Client: What surface of bacterial holo-[acyl-carrier-protein] synthase does this nanobody cover?

Consultant: A stretch of helices and neighbouring loops, mixing hydrophobic and charged side chains. Every structure and effect here comes from a computer prediction of the interface, not from measurement.

Client: Here are the sequences, numbered sequentially along each chain.

Target: MIHGIGIDMVAVSRMRDNIDQYGNNFASKILNDHELKEYESVSSPAHYLAKHFAAKEALTKALGTGFRDGISLKNISIHHETSGQPRIVCDGKTREIMSSIGIVSCHLSLSDEKDYAYACVVLEKTHAAGH

Starting nanobody: QVQLQESGGGLVQAGGSLRLSCAASGSTSLIYAVGWYRQAPGKEREQVAGITRDGRTNYADSVKGRFTISRDNDTVYLQMNSLKPEDTAVYYCAADHLGLLFSEDFVDYWGQGTQVTVSS

The predicted pose of the binder on its target:
Amino acid sequence: MIHGIGIDMVAVSRMRDNIDQYGNNFASKILNDHELKEYESVSSPAHYLAKHFAAKEALTKALGTGFRDGISLKNISIHHETSGQPRIVCDGKTREIMSSIGIVSCHLSLSDEKDYAYACVVLEKTHAAGH
Amino acid sequence: QVQLQESGGGLVQAGGSLRLSCAASGSTSLIYAVGWYRQAPGKEREQVAGITRDGRTNYADSVKGRFTISRDNDTVYLQMNSLKPEDTAVYYCAADHLGLLFSEDFVDYWGQGTQVTVSS
């Protein structure tokens, strides 16, 4: 059963300009420590940040919460499977909230172009009890 | 490198109006959202309204229909109509780079605050 769907789109130039002015101080507002290590070696830091921010915003839209009640950019991570398929991994308060409302699956699709990153998140929860 | 200066606070009778201004100066080109928080004595600071660079607005439920946020270049305005004694607070301008003004934890820059007092 679908709990919610979230979509977000982020301009790459917005990320690039902030990186150029504020460096890793800006990146660390979006990324947790694991993601920051990966970030240091990517070919396009601006696209990396745009995709990660879009995915994290899309998750909070699919949840219907926003970044409230301990749901933060730091306790959401974007990982890649060996196939290259992206997935969201949550910890801390975000994981607790998702478990408490019965979320069992989180699906993520990412895309980017020269100018934009796009993320779509679908959350599934357990079926309601049958009659 | 960003400074926010509020103005327009004061004393007003219930049912009256005030218009707050927030002037941003310094390295303002990368600010994505500007908004207002307020704090009444003994209460936690709460989000009131916000506006993004592309013009999207949001409001706390307690002020919807009475308050209007708007932007003219580097100045953000809060038009406050039909004021109630419960609106009495220090009003703070707030700004951030990501547009996450829903929680003060994401606020990158704060103003000094301006007092609004609404008398019965």

Each step builds on the best design so far. True or false: F106Y binds less tightly than the starting design.

Consultant: False; it is predicted to bind more tightly, so it carries forward. In CDR3, Phe106 rests against the target's Phe67 and Leu73. Tyrosine loses Phe67 but keeps Leu73 and hydrogen-bonds to its backbone, which probably explains the gain.

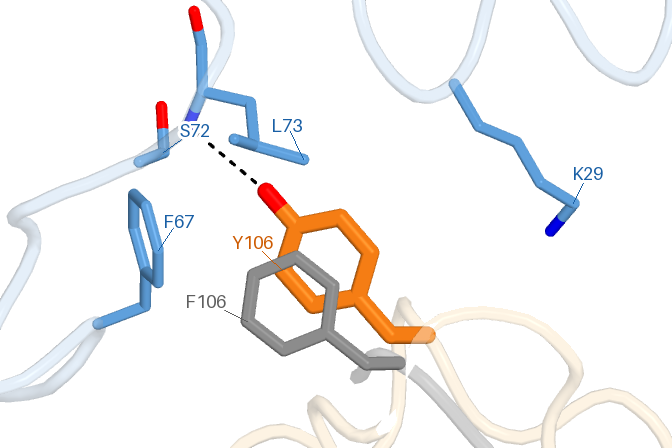
F106Y beside target Lys29, Phe67, Ser72 and Leu73, with the old side chain gray, the new one orange and the target blue. Dashes in these pictures mark polar contacts in a single prediction; the discussion ignores those that don't recur across predictions.

Client: Would dropping Y32R mean missing a better binder?

Consultant: No, predicted binding is about the same, so Tyr32 stays. Both side chains at this CDR1 position lie against the target's Arg14, although arginine brings like charges together. Elsewhere, the binder's His97 gains a hydrogen bond to target Tyr22, while its Leu30 loses that residue.

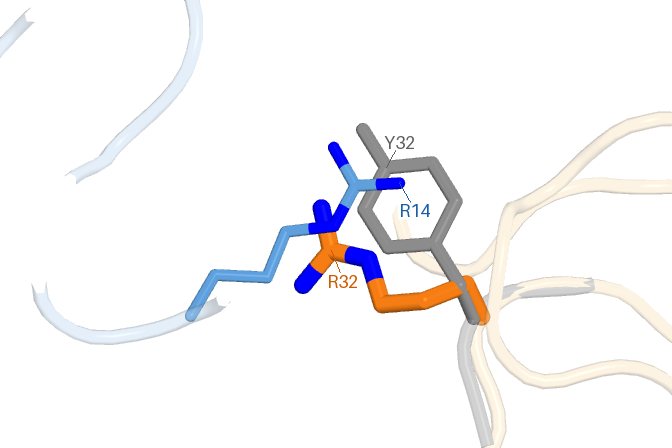
Y32R beside target Arg14.

Client: What happens to affinity with R56M?

Consultant: Predicted affinity holds steady, and Arg56 stays. Neither residue at this CDR2 position touches the target consistently, though the binder's Phe102 loses contact with target Arg68.

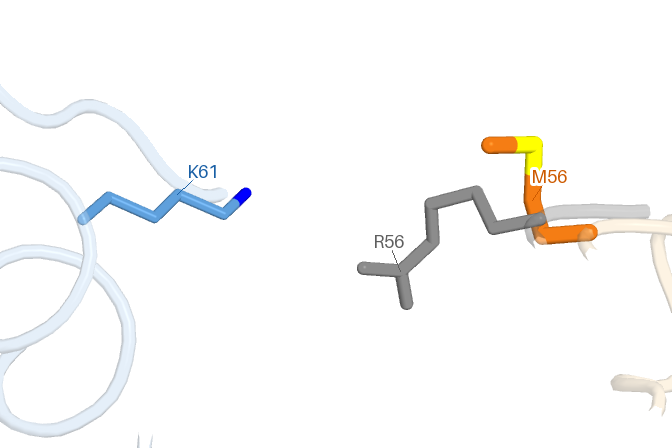
R56M with target Lys61.

Client: True or false: F102Y with Y106G weakens binding.

Consultant: True in the prediction, so neither is kept. In CDR3, Tyr102 extends phenylalanine's contact with target Arg68 to Gly66 and Phe67. Gly106, however, gives up the packing and hydrogen bond at target Leu73 and only grazes Lys29. That loss may dominate, but the substitutions aren't separated.

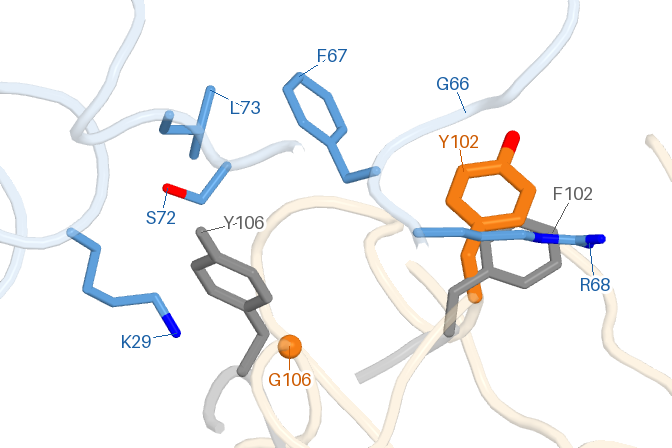
F102Y and Y106G with target Lys29, Gly66, Phe67, Arg68, Ser72 and Leu73.

Client: I'm tempted to drop Y32L with G99S. Would I miss anything?

Consultant: No, drop them; predicted binding declines sharply. Tyr32 and CDR3's Gly99 both meet target Arg14, the glycine only faintly. The variant has no reliable modelled placement, so its contacts can't tell us which substitution is responsible.

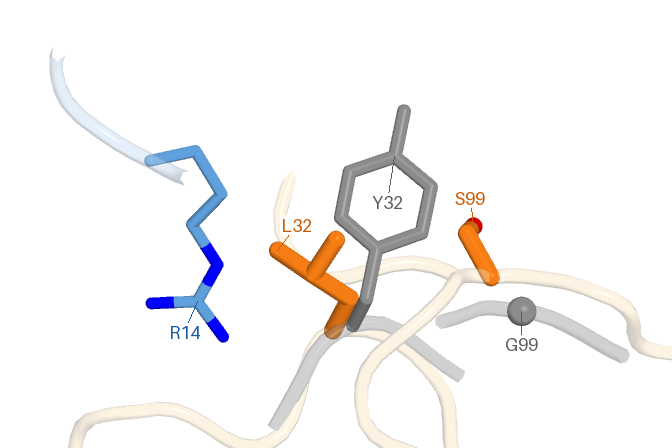
Y32L and G99S near target Arg14.

Client: What does L98M do to affinity?

Consultant: Predicted affinity falls steeply, so Leu98 stays. This CDR3 leucine nestles among the target's Phe26, Lys29, Ile30 and Phe53, while its backbone hydrogen-bonds to Arg14. With methionine, the binder's position becomes uncertain. Both are hydrophobic, so leucine's branched shape may be what fits.

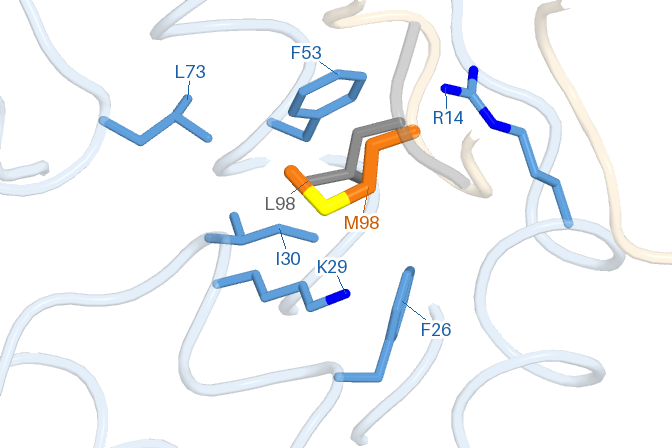
L98M among target Arg14, Phe26, Lys29, Ile30, Phe53 and Leu73.

Client: True or false: G55R binds less tightly than the best design so far.

Consultant: False; predicted binding is roughly equal, and Gly55 stays. Neither residue makes lasting contact with the target from this part of CDR2.

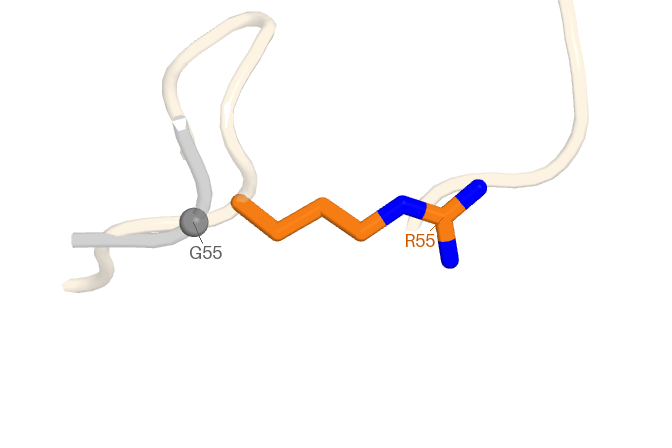
G55R, with no target residue close enough to draw.

Client: Would leaving out H97L cost me a better binder?

Consultant: Yes, keep it; it is predicted to bind better and carries forward. In the best design so far, CDR3's His97 packs only against target Tyr22. Leucine contacts both Tyr22 and Phe26, and its backbone hydrogen-bonds to Arg14. A nonpolar side chain plausibly suits those aromatic rings better.

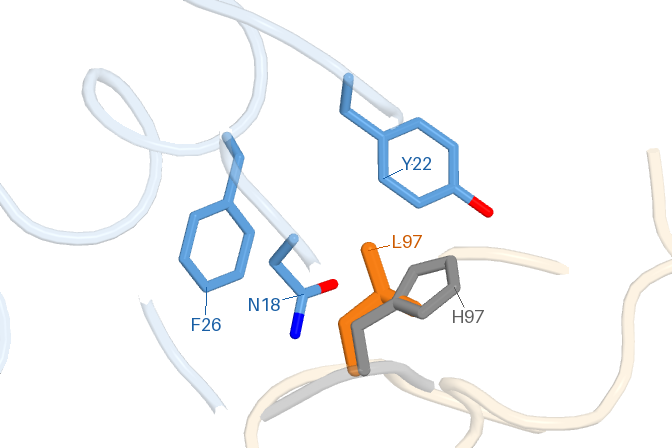
H97L with target Asn18, Tyr22 and Phe26.

Client: What happens to affinity with L30N and Y109M together?

Consultant: Predicted affinity falls, so both are discarded. CDR1's Leu30 lies across target Asp17, Asn18, Gln21 and Tyr22. Asparagine hydrogen-bonds to the Asp17 backbone, Asn18 and Gln21, but leaves Tyr22. In CDR3, Met109 forfeits tyrosine's hydrogen bond to that same Tyr22. Losing both contacts may outweigh the new bonds, though neither substitution is isolated.

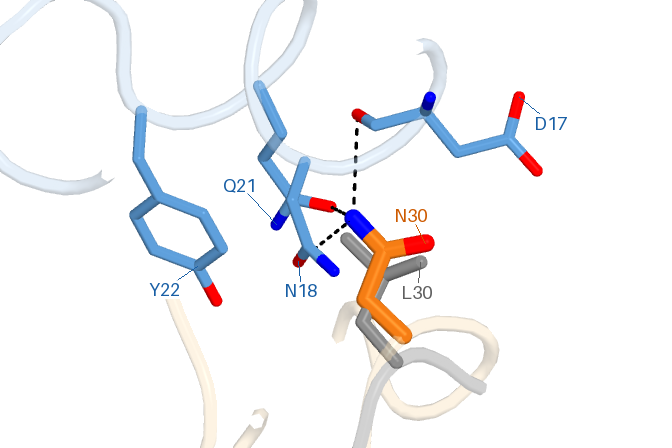
L30N with target Asp17, Asn18, Gln21 and Tyr22.

Client: True or false: L100I with F102E weakens binding.

Consultant: False; predicted binding is tighter, and both carry forward. In CDR3, Ile100 keeps leucine's contacts with target Phe67 and Leu73 but loses Phe53. Where Phe102 now only brushes target Phe67 and Arg68, glutamate packs against both and hydrogen-bonds to the Phe67 backbone. Its negative charge may also suit Arg68, but the credit belongs to the pair.

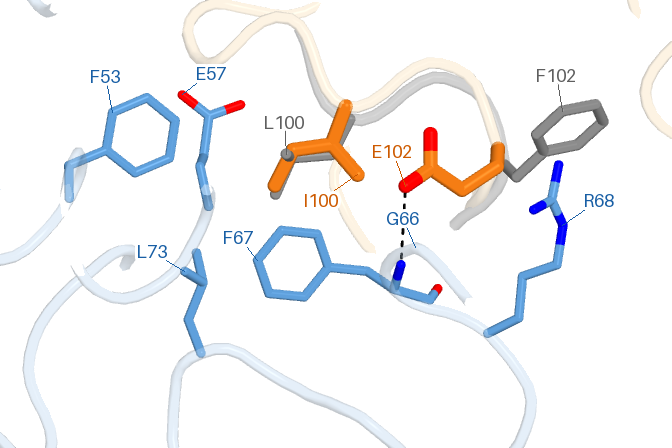
L100I and F102E with target Phe53, Glu57, Gly66, Phe67, Arg68 and Leu73.

Client: If I skip Y32S, do I miss a better binder?

Consultant: No, it is expected to bind about the same, so Tyr32 remains. Serine trades packing against target Arg14 for a hydrogen bond to it, and the binder's Leu30 loses target Tyr22. A large ring seems dispensable here.

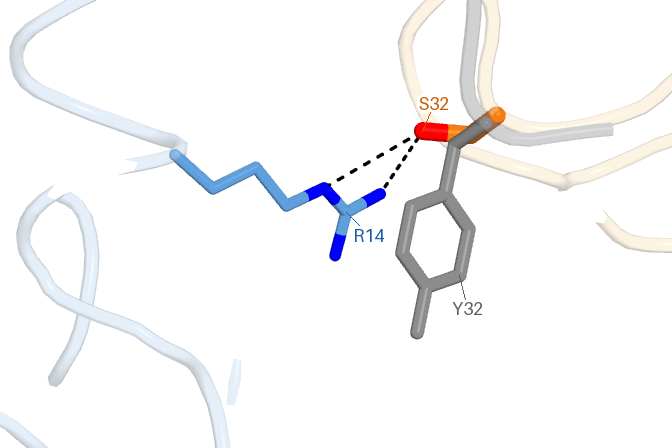
Y32S beside target Arg14.

Client: How does affinity respond to Y32D with S103M?

Consultant: It is predicted to fall, so neither is kept. Asp32 forms a salt bridge with target Arg14, and CDR3's Met103 lies against Phe67 and Ser72, where serine just skims Phe67. But the binder's Glu102 loses its hydrogen bond and packing at Phe67, and Leu30 loses target Tyr22. Methionine may crowd its neighbour, though either substitution could be responsible.

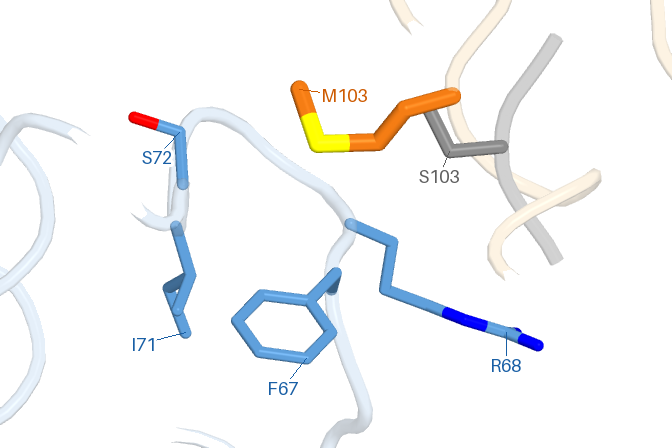
S103M with target Phe67, Arg68, Ile71 and Ser72.

Client: True or false: D108Y binds less tightly.

Consultant: True, as modelled, so Asp108 stays. This CDR3 aspartate forms a salt bridge with target Lys29. Tyrosine leans on Tyr22 and Lys29 but cannot pair charges, and the binder's Leu98 loses Lys29 too. The added packing apparently doesn't compensate.

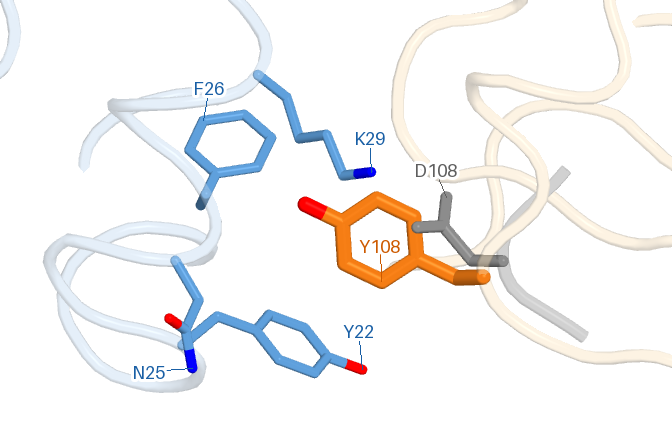
D108Y with target Tyr22, Asn25, Phe26 and Lys29.

Client: Would dropping Y32F sacrifice a better binder?

Consultant: No, predicted binding is similar, and tyrosine stays. Phenylalanine rests on target Arg14 as tyrosine does, suggesting the hydroxyl adds little.

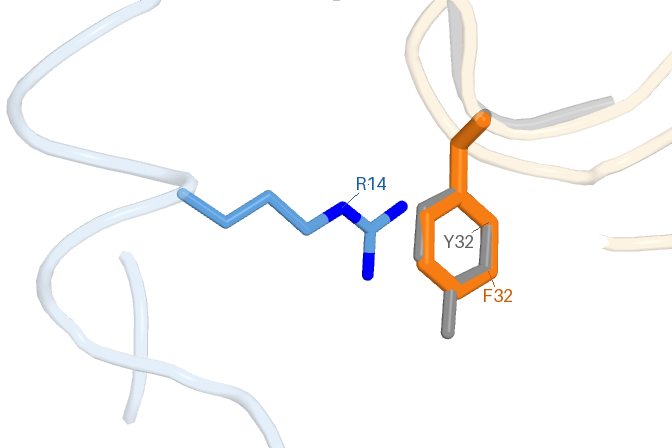
Y32F beside target Arg14.

Client: What happens to affinity with I100G?

Consultant: Predicted affinity drops sharply, so Ile100 stays. Glycine abandons the contacts with target Phe67 and Leu73. The binder's Leu97 also loses its bond to Arg14, and Glu102 its hold on Phe67, although Tyr106 gains a backbone bond to Lys29. Isoleucine probably both covers hydrophobic surface and braces CDR3.

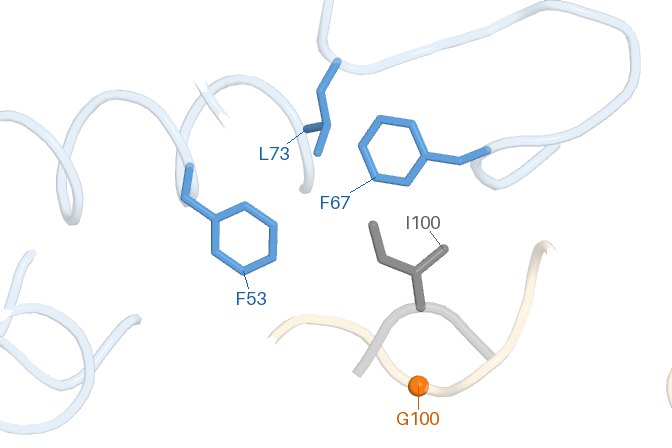
I100G with target Phe53, Phe67 and Leu73.

Client: True or false: Y32P weakens binding.

Consultant: True; predicted binding is far weaker, so it is discarded. Proline still touches target Arg14, and the binder's Ile100 gains Phe53, but Leu30 loses Asp17, Asn18 and Gln21. Since arginine, serine and phenylalanine are tolerated here, proline's constrained backbone may be distorting CDR1.

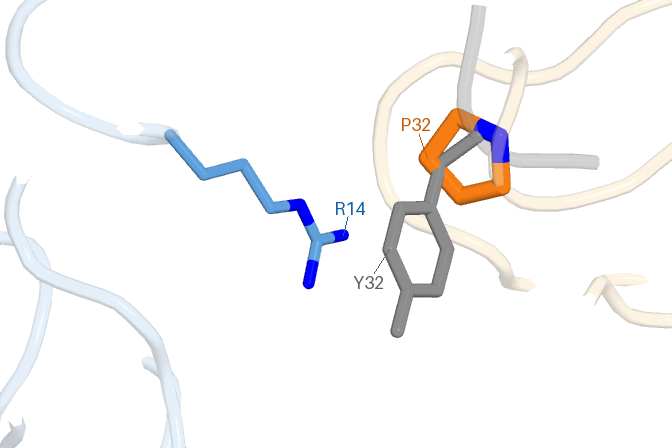
Y32P beside target Arg14.

Client: Which design is best overall?

Consultant: The one combining F106Y, H97L, L100I and F102E. It has a confidently modelled interface and is predicted to bind far better than the start.

Final nanobody: QVQLQESGGGLVQAGGSLRLSCAASGSTSLIYAVGWYRQAPGKEREQVAGITRDGRTNYADSVKGRFTISRDNDTVYLQMNSLKPEDTAVYYCAADLLGILESEDYVDYWGQGTQVTVSS

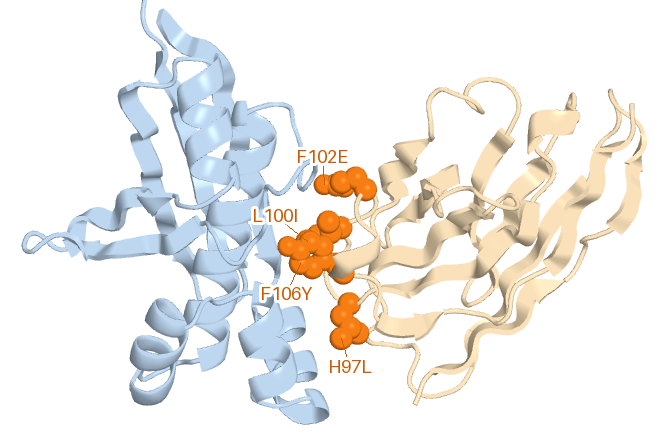
The final complex, with the target pale blue, the binder pale orange and side chains that differ from the start as orange spheres.

Client: So what does this target want from a binder?

Consultant: The predictions favor a branched hydrophobic core in CDR3: Leu97 against target Tyr22 and Phe26, Leu98 among Phe26, Ile30 and Phe53, and Ile100 on Phe67 and Leu73. Around it they favor polar anchors: Tyr106 bonding to the Leu73 backbone and Asp108 pairing with Lys29. On evidence from paired substitutions only, they also favor Glu102 at the Phe67 backbone and keeping Leu30 and Tyr109 against Tyr22.

Binder positions 55 and 56 appear to offer little, and 32 accepts several side chains without gain. Avoid proline at 32, methionine at 98, glycine at 100 and tyrosine at 108, and be wary of any new contact that costs established ones.